Q: The target is a metal-sulfur cluster biosynthetic enzyme, with the sequence: MITKEDVLKAIEDVKHPAIDLSLVELGIVKTVEVENNKVKIIFAFPFPNIPIADMLINSIKQPIIGLGAEYEDSIVMMTEEEKQRFLMLEQSAWKGM

The starting design is a 94-residue minibinder: SEEEEAEIIRRIIAIIATLIKLVIKLLIELIEELEREESEEGREIINWLKKIFAFLIRVHERLYALAYALGDEEKFRRYAREIIRLIIEFIRNQ

The predicted pose of the binder on its target:
């Protein structure tokens, strides 16, 4: 019933609270897997101990649960290439003015 | 010893990072409460609190990198300069 396209539509515009880009664009949402009615999200973070990790995860989780999906996630660290891309995007779109 | 001094410094930085995380959590709660009030005076305060929120997130991200760069002078100086730059930019934009 629930497709990968349904999930991506629900989360693709979810923005970071401090960076004017989506969590998908930043690479924080690394993979989206959908099988039957179960959605698995793999999050990737650029640093250990992100202070708002729970907030970021919940901002993705809640729309997916709202679709009626069974939800699961896991966290990995960004690769060095992903981290450098994240830092470049952070610099260009930083909301801290 | 040098190793003992490095461990003490790492602990101090970790305490600072923990305190900043607590402040970030409190800022989230305060912003949400003020948004529920929906006053015009509250709106300007909310905007200022959001700027502090973003700033603290950026500083916190680099504090752990700084602590783990102890013993690598080049990386330590790099992260320290980044944190100082963030502070200066924040002050200038007020």
């Amino acid at each position: 019933m629930i497709t990968k396209e349904d999930v991506l539509k629900a989360i693709e515009d979810v923005k970071h609270p401090a960076i004017d880009l989506s969590l998908v664009e930043l690479g924080i949402v690394k993979t989206v897997e959908v099988e039957n009615n179960k959605v698995k999200i793999i999050f990737a973070f650029p640093f250990p101990n992100i202070p708002i990790a729970d907030m970021l995860i919940n901002s993705i989780k809640q729309p997916i649960i709202g679709l009626g999906a069974e939800y699961e996630d896991s966290i990995v660290m960004m690769t060095e290439e992903e981290k450098q891309r994240f830092l470049m995007l952070e610099q260009s779109a930083w909301k801290g003015m | 010893s040098e190793e003992e001094e490095a461990e003490i410094i790492r602990r101090i930085i970790a305490i600072i990072a923990t305190l900043i995380k607590l402040v970030i959590k409190l800022l989230i709660e305060l912003i949400e409460e003020l948004e529920r009030e929906e006053s015009e005076e509250g709106r300007e305060i909310i905007n200022w609190l959001k700027k502090i929120f973003a700033f603290l997130i950026r500083v916190h991200e680099r504090l752990y990198a700084l602590a783990y760069a102890l013993g690598d002078e080049e990386k330590f100086r790099r992260y320290a300069r980044e944190i100082i730059r963030l502070i200066i930019e924040f002050i200038r934009n007020q």

How does it sit on the target?

A: Every structure and outcome here is computed, not measured in an experiment. The binder's first helix lays Lys21 and Ile24 against target Pro51, and Ile28 against target Met55. Its second helix supplies most of the interface: Phe53 and Ile57 meet target Ile52, while Arg58 and Arg62 form salt bridges with target Glu90. The third helix reaches target Met97.

Q: What happens with p.Ala54Arg, p.Arg58Lys and p.Ala65Leu?

A: This mutant ranks far higher and becomes the best design so far. In the second helix, Arg54 keeps alanine's contact with target Ala18, extends to Trp94 and Lys95, and hydrogen-bonds to the Gly96 backbone. Binder Lys58 stays against target Trp94 but loses the salt bridge, while Leu65 newly reaches target Phe47. The longer side chains plausibly cover more surface, though no replacement can be credited alone.

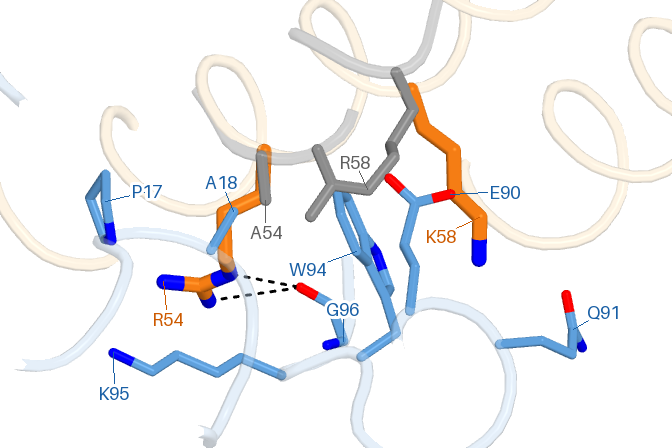
Replacements p.Ala54Arg and p.Arg58Lys, with old side chains gray, new ones orange, and target residues including Ala18, Glu90 and Trp94 blue. These views use one predicted model apiece and draw its polar contacts as dashes; only those that persist from model to model count as bonds in the text.

Q: On that design, what about p.Ile52Val and p.Tyr64Asn?

A: The pair is predicted to be harmful and is dropped. Binder position 52 has no stable contact either way. Binder Tyr64 lies against target Phe47 and Pro48, whereas the smaller asparagine keeps only Phe47, suggesting that the ring usefully covers this loop.

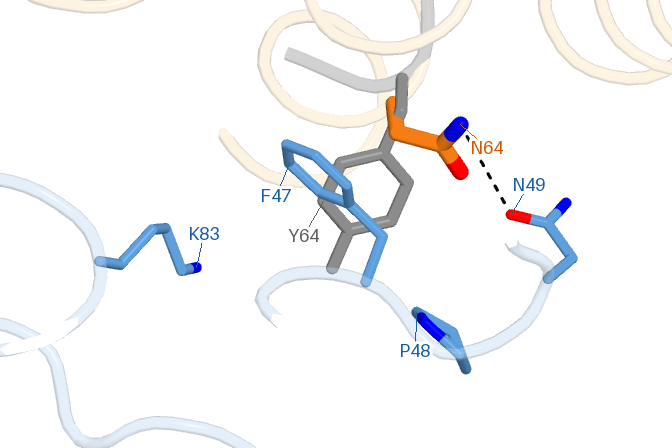
Replacement p.Tyr64Asn beside target Phe47, Pro48 and Asn49.

Q: And p.Lys25Phe, p.Phe53Asp and p.Glu61Asn?

A: They are computed to be very unfavorable, and the binder cannot be placed reliably. Beforehand, Lys25 grazes target Pro51, Glu61 meets target Phe47, and Phe53 sits against target Pro17, Ile52 and Met55. A charge in that hydrophobic patch is a plausible culprit, but is not isolated.

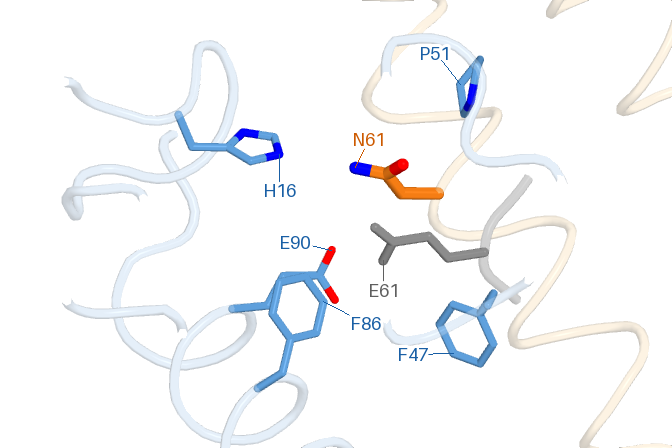
Replacement p.Glu61Asn with target Phe47, Pro51 and Glu90.

Q: How do p.Glu38Gly and p.Tyr68Glu fare?

A: They are expected to help greatly, and both are carried forward. Binder position 38, in a loop, makes no lasting contact before or after. In the second helix, Tyr68 has no steady partner, but Glu68 forms a salt bridge with target Lys83. That charge pairing is the likelier explanation, although glycine may matter to the loop.

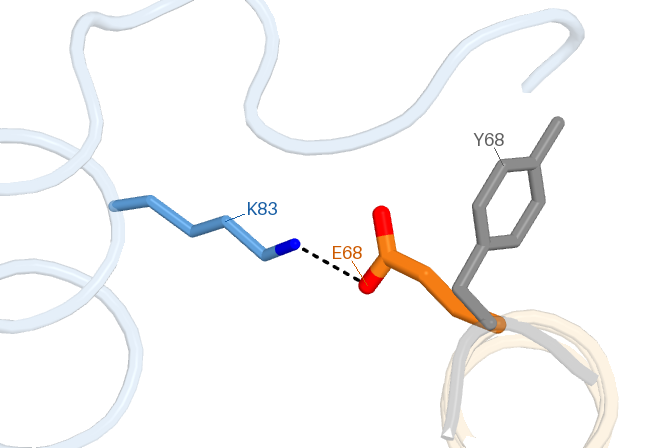
Replacement p.Tyr68Glu with target Lys83.

Q: What of p.Phe55Leu, p.Glu61Asn and p.Phe90Leu?

A: The mutant ranks lower. Binder Asn61 replaces a like-charge encounter with target Glu90 by a hydrogen bond, and Leu55 touches target Trp94 as well as Met97. However, binder positions 90 and 86 both lose target Met97, which may outweigh those gains.

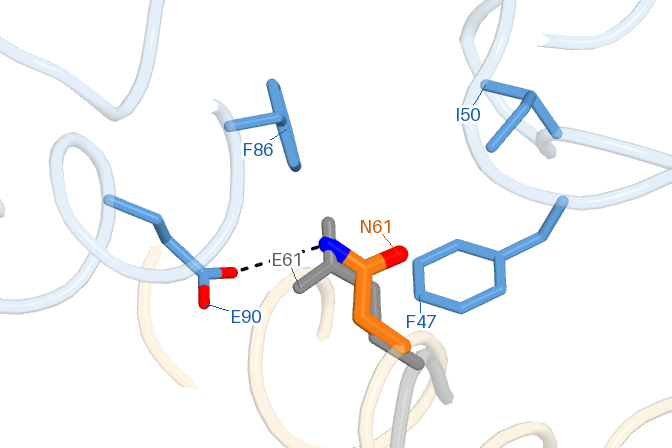
Replacement p.Glu61Asn near target Phe47 and Glu90.

Q: What follows from p.Lys25Arg and p.Phe55Trp?

A: Predicted binding is reduced. Binder position 25 still only brushes target Pro51, and position 55 still meets target Met97. Elsewhere, Ile57 loses target Trp94 and Leu86 loses target Met97, so the bulkier ring may displace the target's tail.

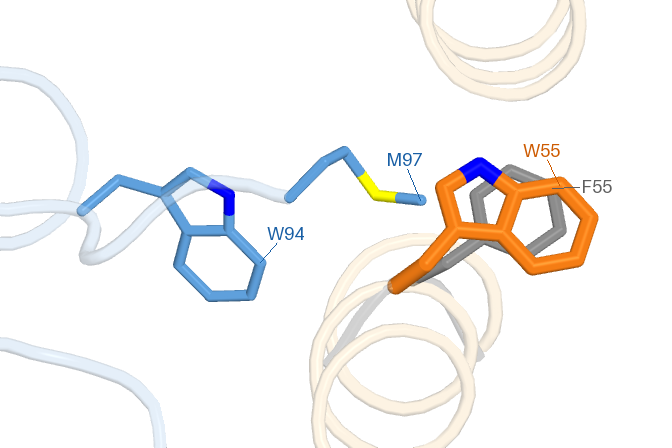
Replacement p.Phe55Trp with target Trp94 and Met97.

Q: How about p.Lys21Arg and p.Glu61Thr?

A: These are computed to be favorable and join the best design so far. Binder Arg21 keeps target Pro51 and adds Asn49. Binder Thr61 keeps target Phe47 while removing a negative charge near target Glu90. Either the added reach or the relieved repulsion could be responsible.

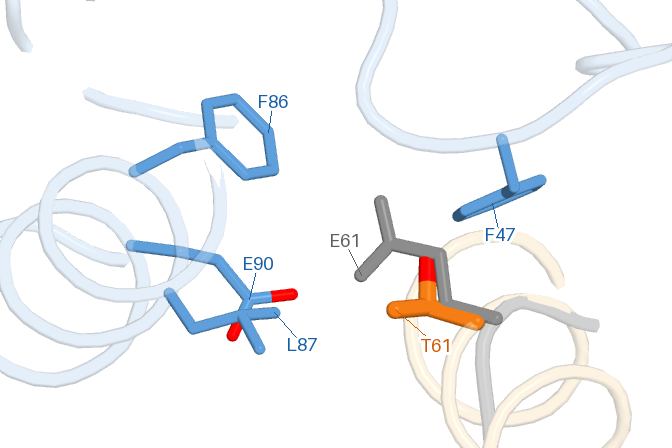
Replacement p.Glu61Thr among target Phe47, Leu87 and Glu90.

Q: What do p.Lys50Glu, p.His60Phe and p.Arg81Asn do?

A: They are expected to hurt badly. Binder Phe60 touches target Phe47 and Pro51 just as histidine does, and positions 50 and 81 have no steady partners. Binder Arg54 and Ile57 both lose target Trp94, but the contacts do not reveal which replacement causes that.

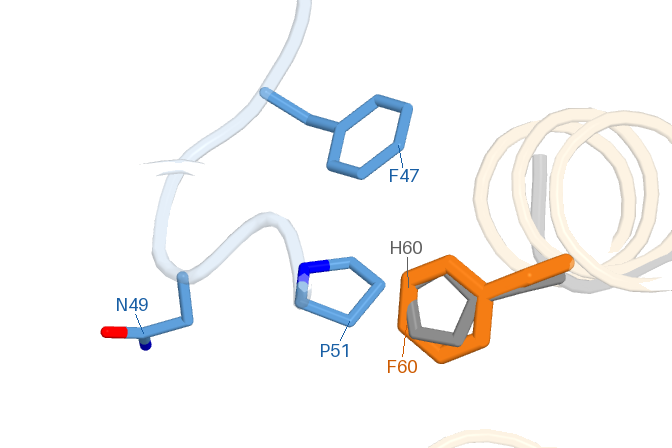
Replacement p.His60Phe beside target Phe47, Asn49 and Pro51.

Q: And p.Arg36Ala with p.Tyr64Asn?

A: This mutant ranks far lower. Position 36, in the binder's first helix, has no regular target contact in either form. Asn64 again gives up target Pro48, and binder Arg54 and Ile57 lose target Trp94, suggesting a disturbance beyond the replaced residues.

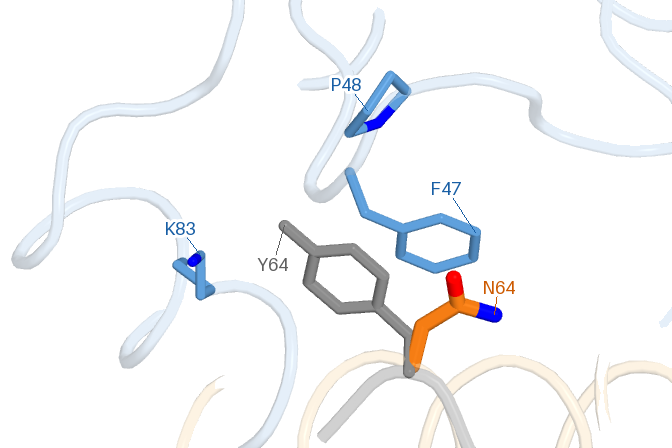
Replacement p.Tyr64Asn with target Phe47, Pro48 and Lys83.

Q: What if p.Tyr64Asn comes with p.Asn93Ser?

A: That is predicted to be very harmful. Neither residue at binder position 93 holds on to the target in this design. Target Pro48 is again lost at position 64, and binder Phe53 loses target Met55. The missing tyrosine ring is the common suspect, though it is never removed alone.

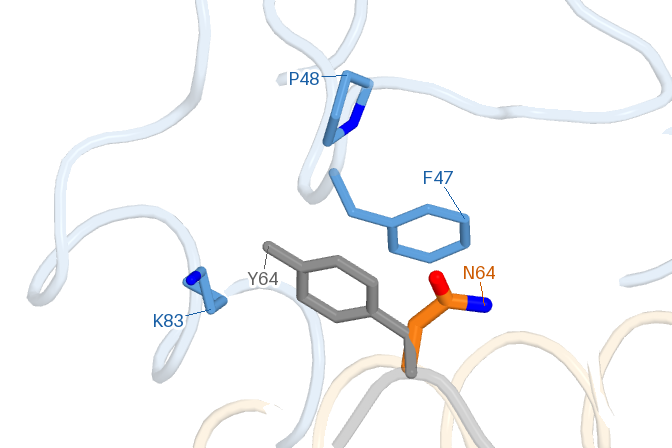
Target Phe47, Pro48 and Lys83 around replacement p.Tyr64Asn.

Q: What about p.Arg21Leu, p.Ile28Val and p.Arg54Val?

A: Predicted binding is sharply reduced, with no dependable arrangement of the complex. Each replacement shortens an interface side chain: Arg21 at target Asn49 and Pro51, Ile28 at target Met55, and Arg54 along the target's tail. Valine cannot supply arginine's side-chain hydrogen bond to target Gly96, which may contribute.

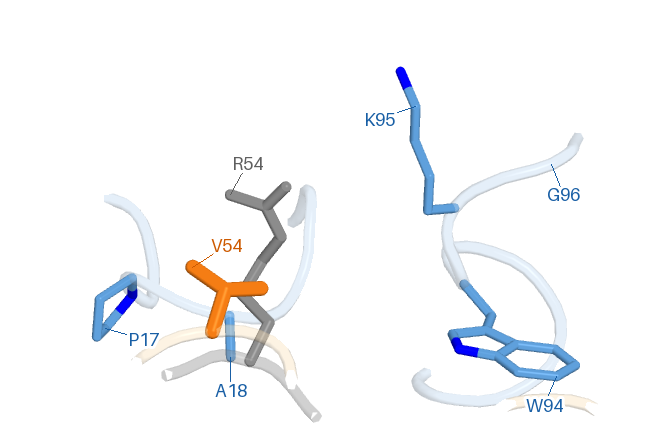
Replacement p.Arg54Val with target Ala18, Trp94, Lys95 and Gly96.

Q: How do p.Ile28Met, p.Ile57Ala and p.Leu86Trp compare?

A: They rank far lower, and the model is too uncertain to show new contacts. Binder Ile57 normally spans target Ile52 and Trp94, so alanine may leave a hollow. Methionine and tryptophan could also fit poorly where Ile28 meets target Met55 and Leu86 meets target Met97.

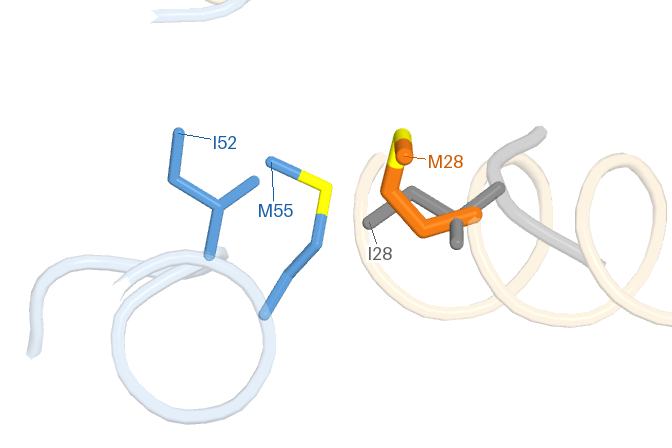
Replacement p.Ile28Met near target Ile52 and Met55.

Q: And p.Leu65Lys, p.Glu82Gln and p.Leu86Phe?

A: The set is computed to be strongly unfavorable. Binder Lys65 still touches target Leu87, but brings a charge to a hydrophobic neighbor. Position 82 loses a faint contact with target Gln91, and position 86 switches from target Met97 to Trp94. Binder Arg54 also loses its hydrogen bond, so several causes are possible.

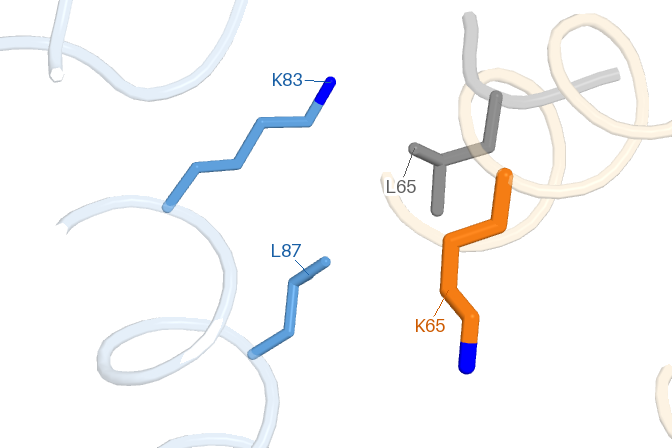
Replacement p.Leu65Lys with target Lys83 and Leu87.

Q: What happens with p.Arg21Phe, p.Ile45Glu and p.Thr61Ile?

A: They are expected to hurt considerably. Their own contacts do not explain it: binder position 21 keeps target Asn49 and Pro51, position 61 keeps target Phe47, and position 45 remains without a partner. The cost may be indirect, since binder Arg54 lets go of target Trp94 and Gly96.

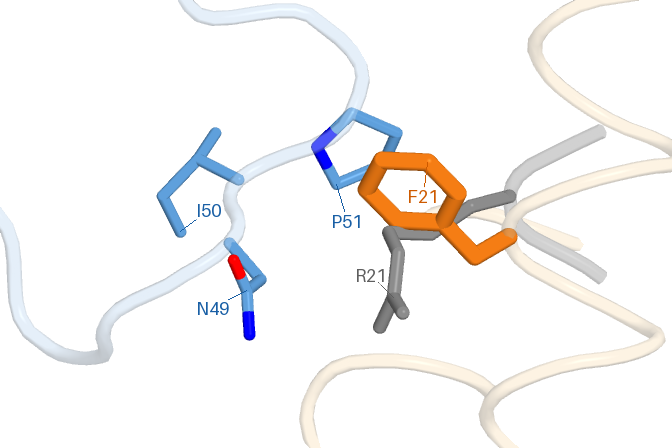
Replacement p.Arg21Phe beside target Asn49, Ile50 and Pro51.

Q: What about p.Ile57Leu with p.Tyr64Asn?

A: Predicted binding is essentially unchanged, so the best design so far stands. Binder Leu57 retains target Ile52 and Trp94 and adds Pro51. Asn64 loses target Pro48 but here hydrogen-bonds to target Asn49. These gains may offset the missing ring, so tyrosine does not appear indispensable.

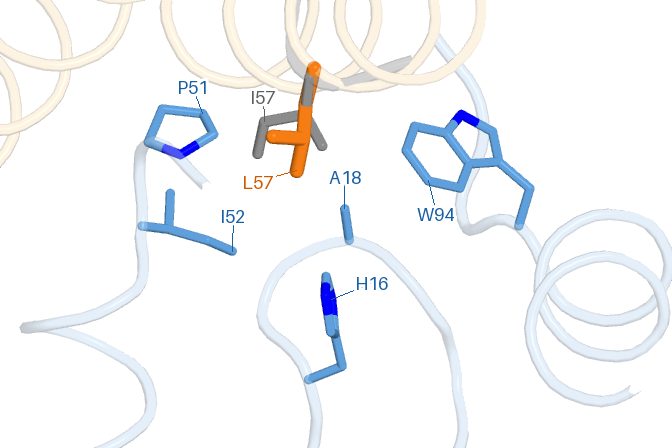
Replacement p.Ile57Leu among target Pro51, Ile52 and Trp94.

Q: And p.Phe53Trp with p.Arg81Glu?

A: This mutant ranks lower. Binder Trp53 keeps target Pro17 and Ile52 but loses Met55, perhaps because the larger ring fits less well. Position 81 has no steady contact either way, though its charge reversal could matter too.

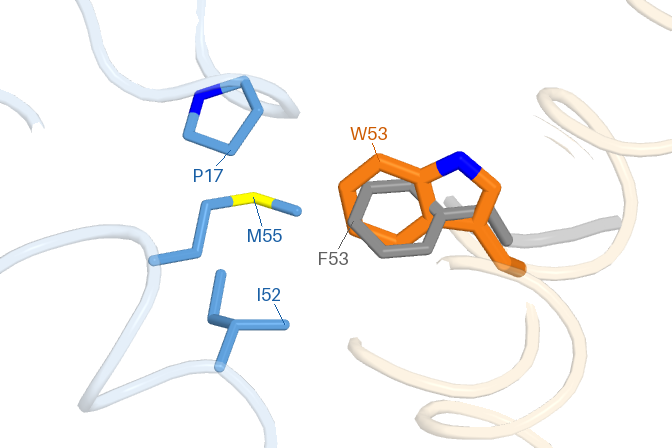
Replacement p.Phe53Trp with target Pro17, Ile52 and Met55.

Q: Which design comes out best overall?

A: The one carrying p.Lys21Arg, p.Glu38Gly, p.Ala54Arg, p.Arg58Lys, p.Glu61Thr, p.Ala65Leu and p.Tyr68Glu. It ranks far higher than the start, and its interface is predicted with confidence.

Its sequence is: SEEEEAEIIRRIIAIIATLIRLVIKLLIELIEELEREGSEEGREIINWLKKIFRFLIKVHTRLYLLAEALGDEEKFRRYAREIIRLIIEFIRNQ

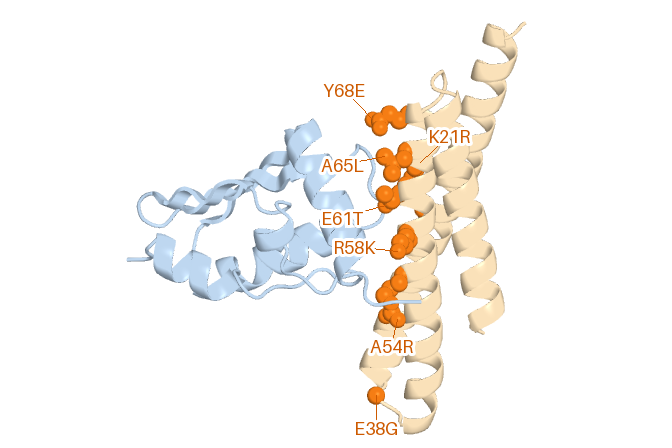
The whole final complex, with the target pale blue, the binder pale orange and side chains that differ from the start as orange spheres.

Q: What does this target want from a binder?

A: The predictions favor a central helix combining hydrophobic contacts with well-placed charges, though each preference is inferred from grouped replacements. On the binder, that means phenylalanine at 53 for target Pro17, Ile52 and Met55, and isoleucine or perhaps leucine at 57 for target Ile52 and Trp94. Tyrosine at 64 covers target Phe47 and Pro48, leucine at 65 meets target Leu87, and binder Phe55, Leu86 and Phe90 gather around target Met97.

Among polar residues, they favor arginine at 54 to reach the target's Gly96 backbone, glutamate at 68 opposite target Lys83, arginine at 21 along target Asn49 and Pro51, and a small, neutral threonine at 61 near target Glu90, which pairs with binder Arg62.

They disfavor mutants that put charge at binder position 53 or 65, shrink 54 or 57, or bring larger rings to 53, 55, 60 or 86. Asparagine at 64 is predicted to be harmless only alongside leucine at 57.